# Side-chain replacements in a nanobody against a PTS IIA subunit

The starting design was a 124-residue nanobody modelled against a mostly helical surface of the PTS lactose/cellobiose transporter subunit IIA from Bacillota. It met the target with all three CDRs and part of its framework.

Target sequence: MNEKDAEKAMELIYIAGNAKSIALQAIMLAEGGKIKEAREKYKESKEELHKAHEIQTGLLNREVNGETIEKTILLIHAQDHFMSASTVIELTERFIKIYENK

Starting nanobody: QVQLVESGGGLVQPGGSLRLSCVASGFTVSEYDMVVLGWFRQAPGKEREGLSLIFVDEGGETSYSDSVKGRFTISRDNAKNTVYLQMNSLKPEDTAVYYCVAWLFKNRKINIYWGQGTQVTVSS

Structure prediction before any mutation:
Amino acid sequence: MNEKDAEKAMELIYIAGNAKSIALQAIMLAEGGKIKEAREKYKESKEELHKAHEIQTGLLNREVNGETIEKTILLIHAQDHFMSASTVIELTERFIKIYENK
Amino acid sequence: QVQLVESGGGLVQPGGSLRLSCVASGFTVSEYDMVVLGWFRQAPGKEREGLSLIFVDEGGETSYSDSVKGRFTISRDNAKNTVYLQMNSLKPEDTAVYYCVAWLFKNRKINIYWGQGTQVTVSS
Repeated sequence: MNEKDAEKAMELIYIAGNAKSIALQAIMLAEGGKIKEAREKYKESKEELHKAHEIQTGLLNREVNGETIEKTILLIHAQDHFMSASTVIELTERFIKIYENK
Repeated sequence: QVQLVESGGGLVQPGGSLRLSCVASGFTVSEYDMVVLGWFRQAPGKEREGLSLIFVDEGGETSYSDSVKGRFTISRDNAKNTVYLQMNSLKPEDTAVYYCVAWLFKNRKINIYWGQGTQVTVSS
């Protein structure tokens, strides 16, 4: 496992985790009736997820450019965190909408 | 100041076992957003390679490279802020300098710290 690849995978985990946390905070704000604040947090979560996606795309571009990337459990773990965050964020706007209409 | 000190290296026969220890000091885990500890090694004439990682956060998730999976086990003693690498079924190709490493994540920044290394030699 290359040092740079390990660092990028851990960075992807970290940033994806931040995105998911921000999204869950958005849902909690909506549960408390703070809909405007919830939508602001939701926007922050999408911006953070975009940063995680840039890291993921960067790894893909290295492979396309002829660099070998070891398919490790660490990298698979990082993809799982990214997909988990992406899924939560996709549902966050719908949760905000539910609480907004109460 | 963050310091990582490895110990437990030495000479061992093929098929043998060895346990490395790394004492981490100079930081408090709760001050960071994410803390990852791990083991890398560097054999003569080769690039340094990652072997195993442990996430210090809740869950204590671990990761292993294919070259050591099933033979090496990473573990952590929270009370002593110490990480271990249990190495079983050792082979001559495991001969290398083994490094403890810490990744400390805070405010979208990563700080990386390396120990001085401990030599492991697997030979008849």

Numbering is sequential along each chain and follows no antibody scheme. The binder's CDR1 and CDR3 lay against the target helix carrying M10, I13 and Y14, while CDR2 reached target L74 and H77. Framework residues F40, R48 and W114 gathered around target E3.

Each round changed the current lead, meaning the best design up to that point, and was judged against it. All structures and outcomes here were predicted by computation, and none was checked by experiment.

## The binder's loops around target Y14 and L74

In round 1, R108K likely made the binder neither tighter nor looser than the starting design, which remained the lead. Lysine reproduced the arginine's backbone hydrogen bond to target Y14 and its salt bridge with target E48, and it also sat near the like charge of target K51. The two positive side chains appeared interchangeable here.

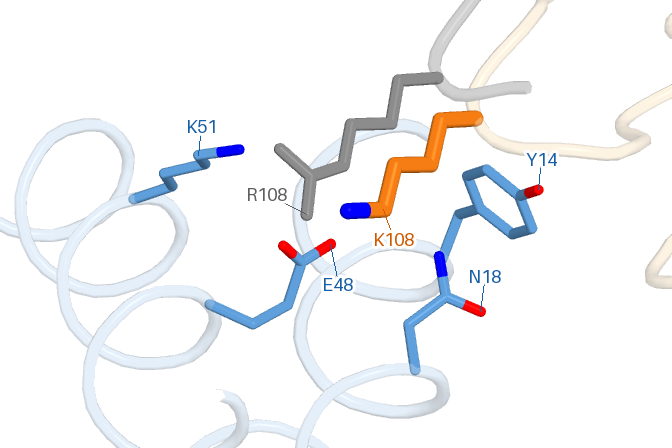
R108K near target Y14, N18, E48 and K51, with the old side chain gray, the new one orange and target residues blue. Throughout, dashed lines are the polar contacts of just the one model drawn; only those that persist from model to model count as bonds in the text.

Round 2 tried F105L, and predicted binding dropped sharply. The CDR3 phenylalanine had rested against target Y14, whereas the leucine variant could not be placed reliably on the target. Leucine is hydrophobic too, so the loss suggested that the size or flat face of the ring mattered.

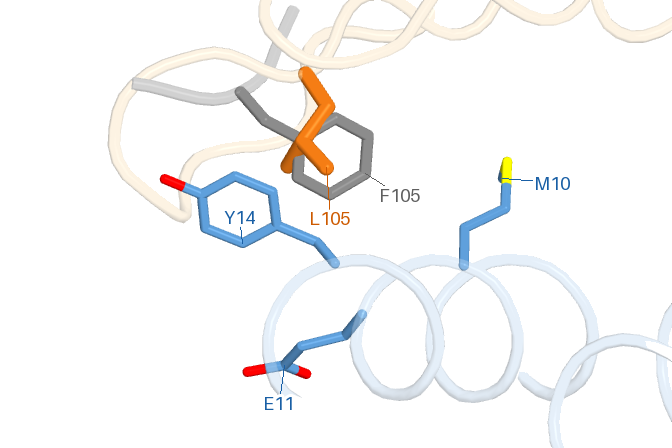
F105L beside target M10, E11 and Y14.

When introduced in round 3, F55I severely impaired modelled binding. F55, in CDR2, had packed against target I13, L74 and H77. With isoleucine the binding geometry became uncertain, leaving no new contacts to interpret. Its branch close to the backbone may have fitted this site poorly.

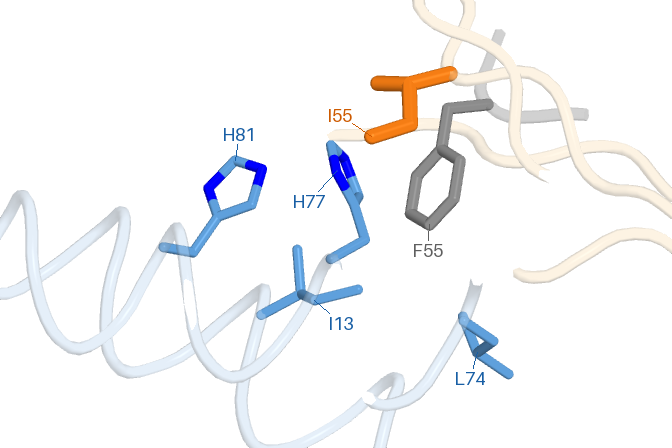
F55I among target I13, L74, H77 and H81.

D33I, in round 4, likely made a much looser binder. The CDR1 aspartate had both touched target Y14 and hydrogen-bonded to it, and the variant had no dependable bound arrangement. An isoleucine side chain cannot form hydrogen bonds, which offered a plausible reason.

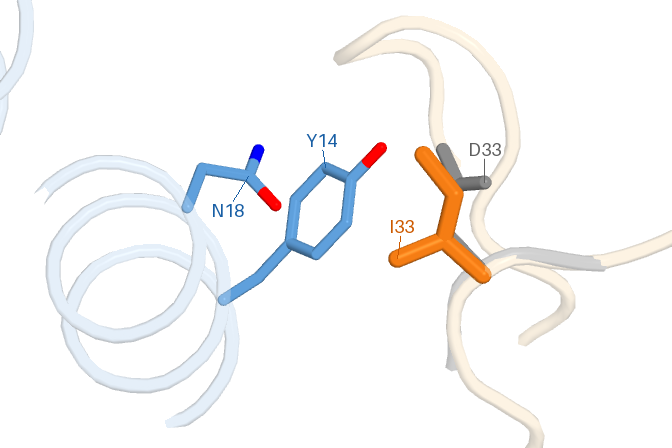
D33I near target Y14 and N18, with the variant laid onto the earlier design's pose.

Round 5 tried I110T, and binding fell steeply in the model. This CDR3 isoleucine had only grazed target E7, yet the threonine variant could not be positioned with confidence. So slight a contact did not explain so large a loss. The starting design was still the lead.

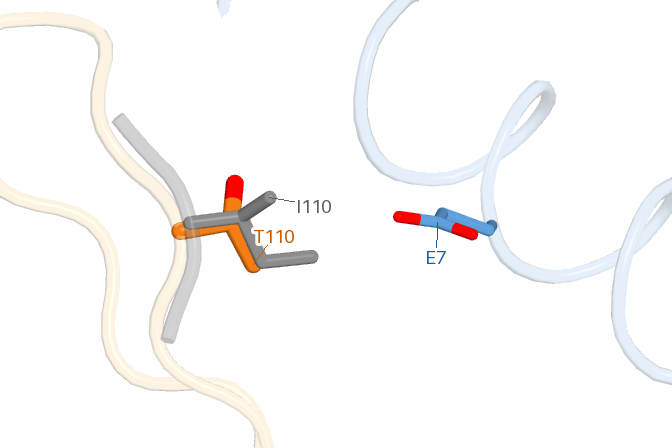
I110T next to target E7.

## CDR2 and CDR1 at target H77 and I13

Introduced in round 6, E61L greatly improved predicted binding, and the variant became the current lead. The CDR2 glutamate had lain against target H77 and hydrogen-bonded to it. Leucine gave up that bond, stayed against H77 and also reached target I73, while binder F55 lost its contact with H77. Nonpolar packing across this patch seemed to be worth more than the polar interaction it replaced.

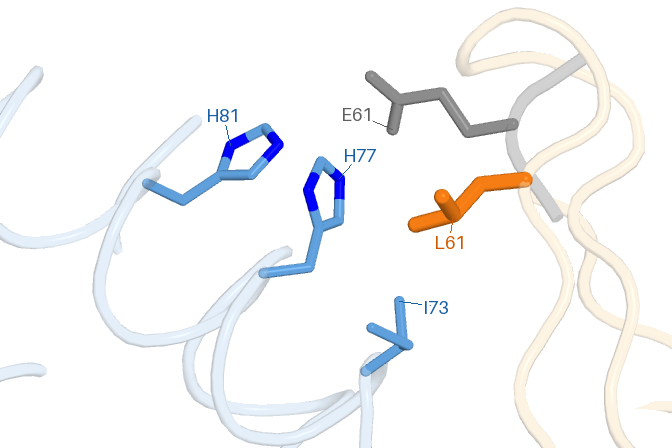
E61L beside target I73, H77 and H81.

In round 7, M34V likely made the binder far looser than the new lead. The CDR1 methionine had spanned target M10, I13 and Y14, and the valine variant gave no trustworthy placement. A short, branched side chain probably could not cover that stretch of helix as a long, flexible one did.

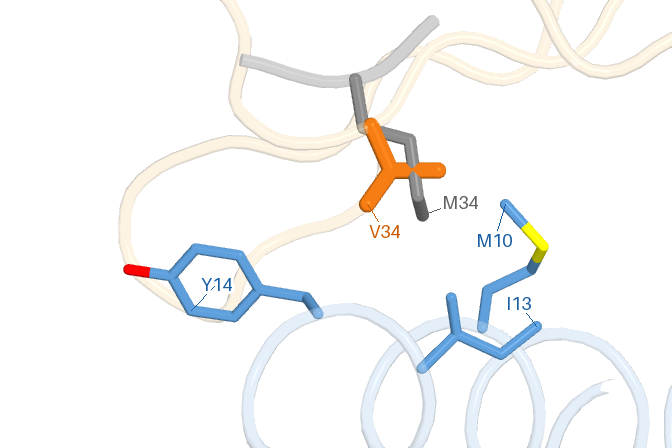
M34V facing target M10, I13 and Y14.

Round 8 tried L61A, and computed binding dropped. Alanine made no lasting contact with the target, where leucine had covered I73 and H77. Binder F55 returned to target H77, apparently without making up the difference. This supported the idea that leucine contributed packing of its own, beyond simply removing a charge, and L61 stayed.

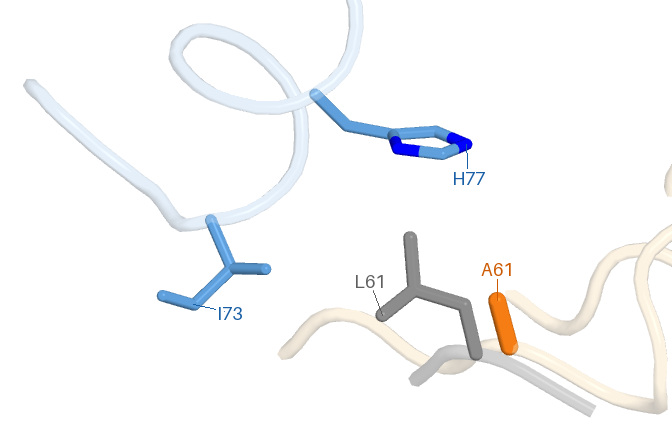
L61A near target I73 and H77.

## CDR3 along target E7, E11 and Y14

When introduced in round 9, I110K improved modelled binding and was carried forward with E61L. In the lead, the isoleucine had been leaning on target E11. Lysine lay along target E7 and E11 and formed salt bridges with them. These glutamates sit about one helical turn apart, so a long side chain with a positive tip was a plausible match for them.

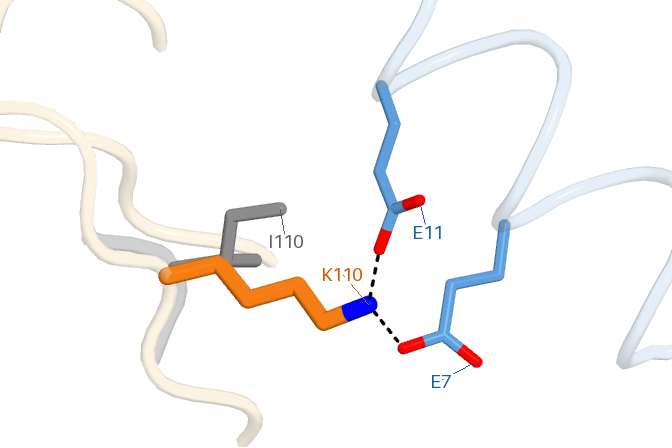
I110K alongside target E7 and E11.

K106L, in round 10, likely left the binder neither tighter nor looser, and it was not kept. Lysine and leucine alike only brushed target Y14. This CDR3 position seemed too peripheral for the exchange of a charge for a hydrophobic group to matter.

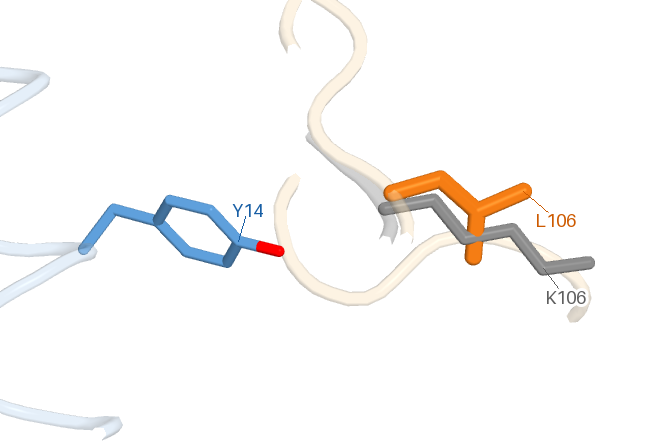
K106L near target Y14.

## Target H77 and H81, and the helix under CDR3

Round 11 tried E58L, and predicted binding dropped a long way. The CDR2 glutamate had hydrogen-bonded to target H77 and H81 while resting on H77. Leucine merely touched H81. Elsewhere, binder L61 lost target I73, and packing on target E7 passed from binder K110 to W103. The same kind of replacement had helped at position 61, but here the target histidines appeared to need a polar partner.

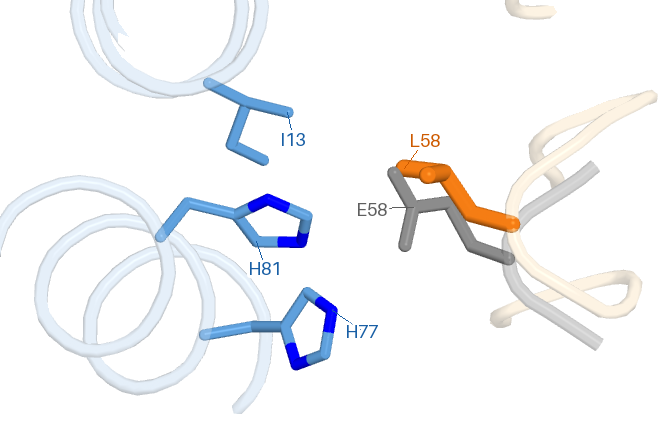
E58L among target I13, H77 and H81.

Introduced together in round 12, L61I+F105L strongly impaired computed binding. I61 kept target H77 but lost I73, and L105 kept target Y14 but lost the contact with M10 that phenylalanine made in this lead. Binder K110 also lost its packing on target E7 and its salt bridge with E11, although binder F55 picked up target M10 and H77. F105L had been damaging alone in an earlier lead, so the pair could not show whether L61I was harmful too.

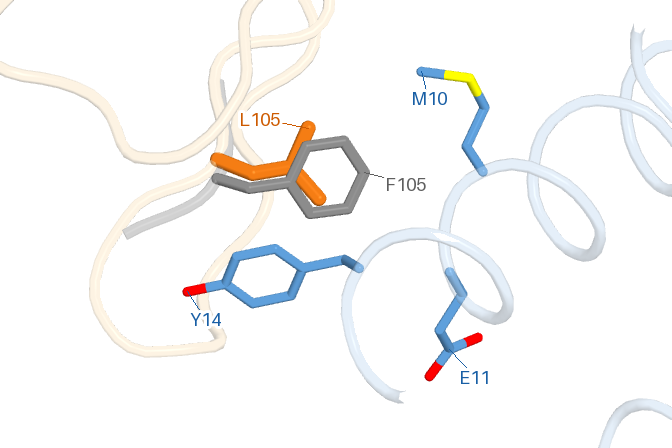
F105L, from the paired replacement, beside target M10, E11 and Y14.

In round 13, E58G likely made the binder looser. Glycine held no steady contact with the target, so the hydrogen bonds to H77 and H81 disappeared, while binder F55 gained contact with target H77. Removing the side chain and making it hydrophobic had both cost something, which pointed to the glutamate's hydrogen bonds as the useful feature.

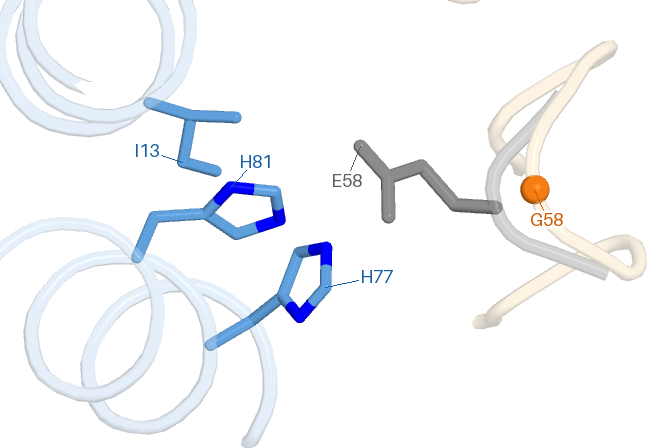
E58G near target I13, H77 and H81.

Round 14 tried F105V, and binding dropped heavily according to the model. Valine still touched target Y14 but no longer reached M10. Binder D33 lost its hydrogen bond and packing with target Y14, and binder L53 came away from target M1. New contacts, from binder F55 to target H77 and binder R108 to target N18, did not compensate. The ring may therefore have helped to seat its neighbours as well.

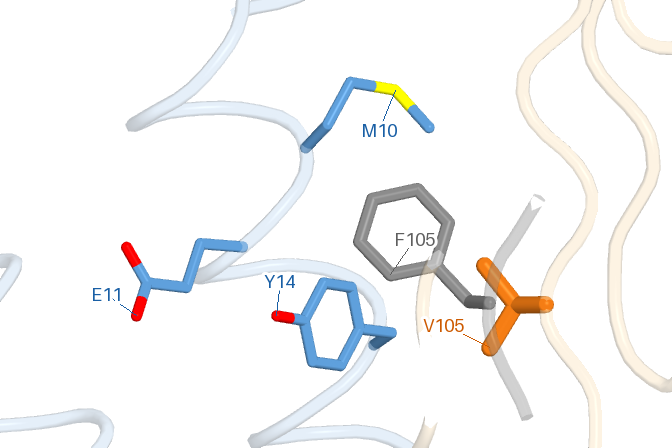
F105V facing target M10, E11 and Y14.

When introduced in round 15, K110H had no clear effect on predicted binding, so the lead kept its lysine. Histidine packed against target E7 and E11, with a hydrogen bond to E7 in place of the salt bridges, and binder F105 gained contact with target E11. A full positive charge thus seemed optional. Given the earlier threonine result, the position appeared to reward polarity combined with enough reach.

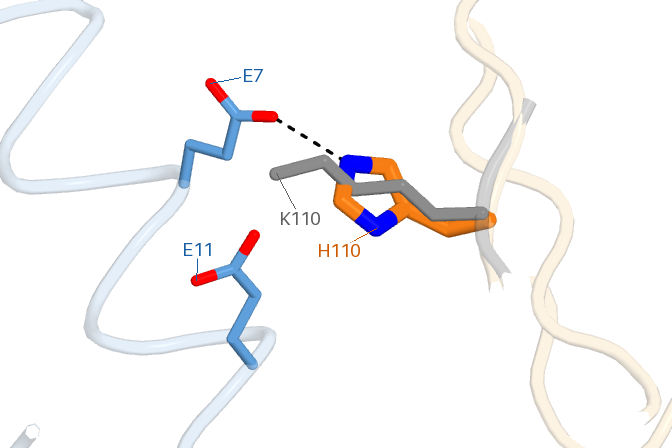
K110H alongside target E7 and E11.

## Around target M10, L74 and the acidic N-terminal end

In round 16, F55L+I112K likely made a tighter binder, and the pair was carried into the current lead. In CDR3, I112 had scarcely reached target E7, whereas K112 formed salt bridges with target E3 and E7. In CDR2, L55 kept the phenylalanine's contact with target L74 but lost I13.

Nearby, binder W103 gained a hydrogen bond and packing with target E7, binder K110 stopped packing on that residue, and binder L53 traded target L74 for M10. Better charge pairing was an attractive explanation, but neither replacement was tried alone, so the gain could not be assigned to either.

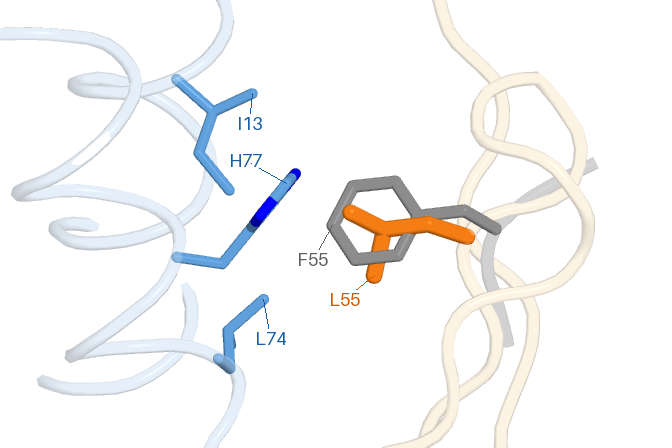
F55L, from the paired replacement, near target I13, L74 and H77.

Round 17 tried F105K, and modelled binding fell sharply. Lysine stayed against target Y14 but lost M10. Binder L53 also left target M10, and binder S65 lost a hydrogen bond to target E70. With leucine, valine and lysine all faring badly, the simplest reading was that an aromatic ring best bridged target M10 and Y14.

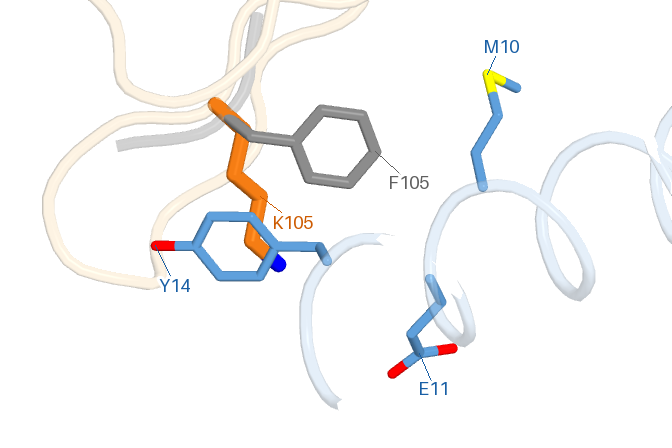
F105K beside target M10, E11 and Y14.

Introduced in round 18, V36G impaired predicted binding. The CDR1 valine had sat against target M10, which glycine hardly reached. Binder L55 took over from L53 at target M10, binder K110 regained packing on target E7, and binder S63 lost packing on target I73. Glycine probably left a gap that these shifts did not fill, and it may also have loosened the backbone.

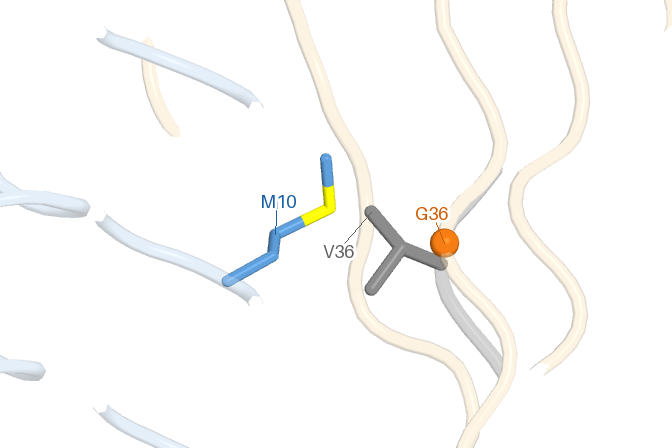
V36G next to target M10.

V36M, in round 19, likely made the binder looser, and valine was retained. Methionine kept target M10 and extended to L74, but binder L55 lost its own contact with target L74, and the hydrogen bond from binder S65 to target E70 disappeared. The longer side chain may have crowded its neighbours. Taken with glycine, this suggested a space about the size of valine.

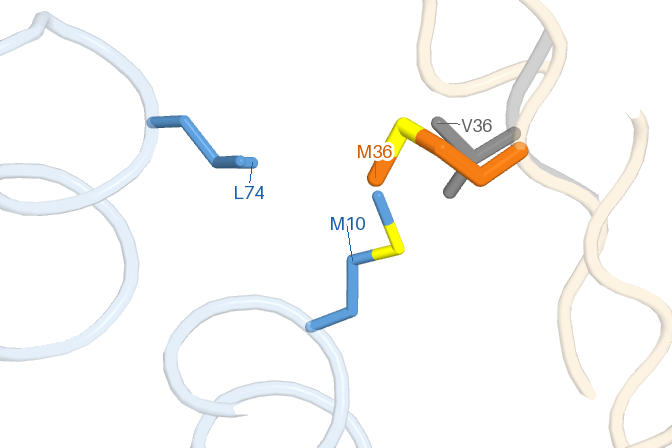
V36M near target M10 and L74.

## The interface as a whole

The best design overall was the lead from round 16, carrying F55L+E61L+I110K+I112K. It was predicted to bind far better than the starting design, and its interface was modelled with confidence.

Final nanobody: QVQLVESGGGLVQPGGSLRLSCVASGFTVSEYDMVVLGWFRQAPGKEREGLSLILVDEGGLTSYSDSVKGRFTISRDNAKNTVYLQMNSLKPEDTAVYYCVAWLFKNRKKNKYWGQGTQVTVSS

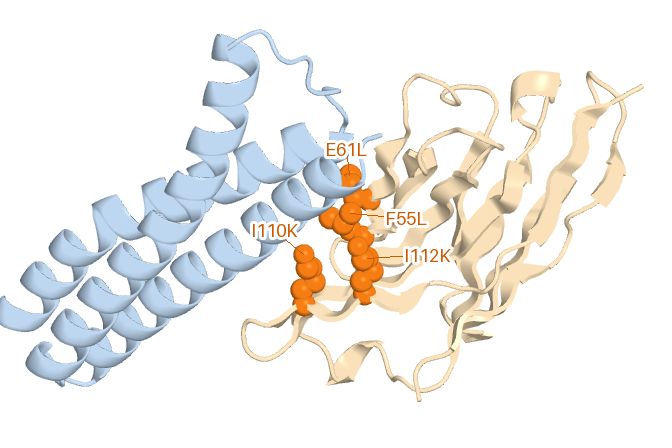
The whole final complex, with the target pale blue, the binder pale orange and the side chains that differ from the start shown as orange spheres.

The predictions favored a closely fitted hydrophobic centre over target M10, I13 and Y14. On the binder, that meant an aromatic ring at 105, a long methionine at 34 and a compact valine at 36, with D33 hydrogen-bonding to the target tyrosine. Along target I73 to H81, they favored leucine at binder position 61 for packing and glutamate at 58 for hydrogen bonds to the histidines. Position 55 was phenylalanine or leucine in every lead, though leucine appeared only together with K112.

The target's acidic E3, E7 and E11 were best met by long, positive or hydrogen-bonding side chains: lysine or histidine at binder position 110 and, as part of that same pair, lysine at 112. Binder positions 106 and 108 tolerated the one replacement tried at each.

The changes to avoid in the binder, according to the predictions, were removing the ring at 105, putting hydrophobic residues in place of D33 or E58, trimming away the side chains at 58 or 61, and making 36 much smaller or longer. Side chains branched next to the backbone also fared poorly at 34, 55 and 110. Added hydrophobicity helped where it reached nonpolar target surface at I73, while the target's acidic patch and histidine pair favored polar partners.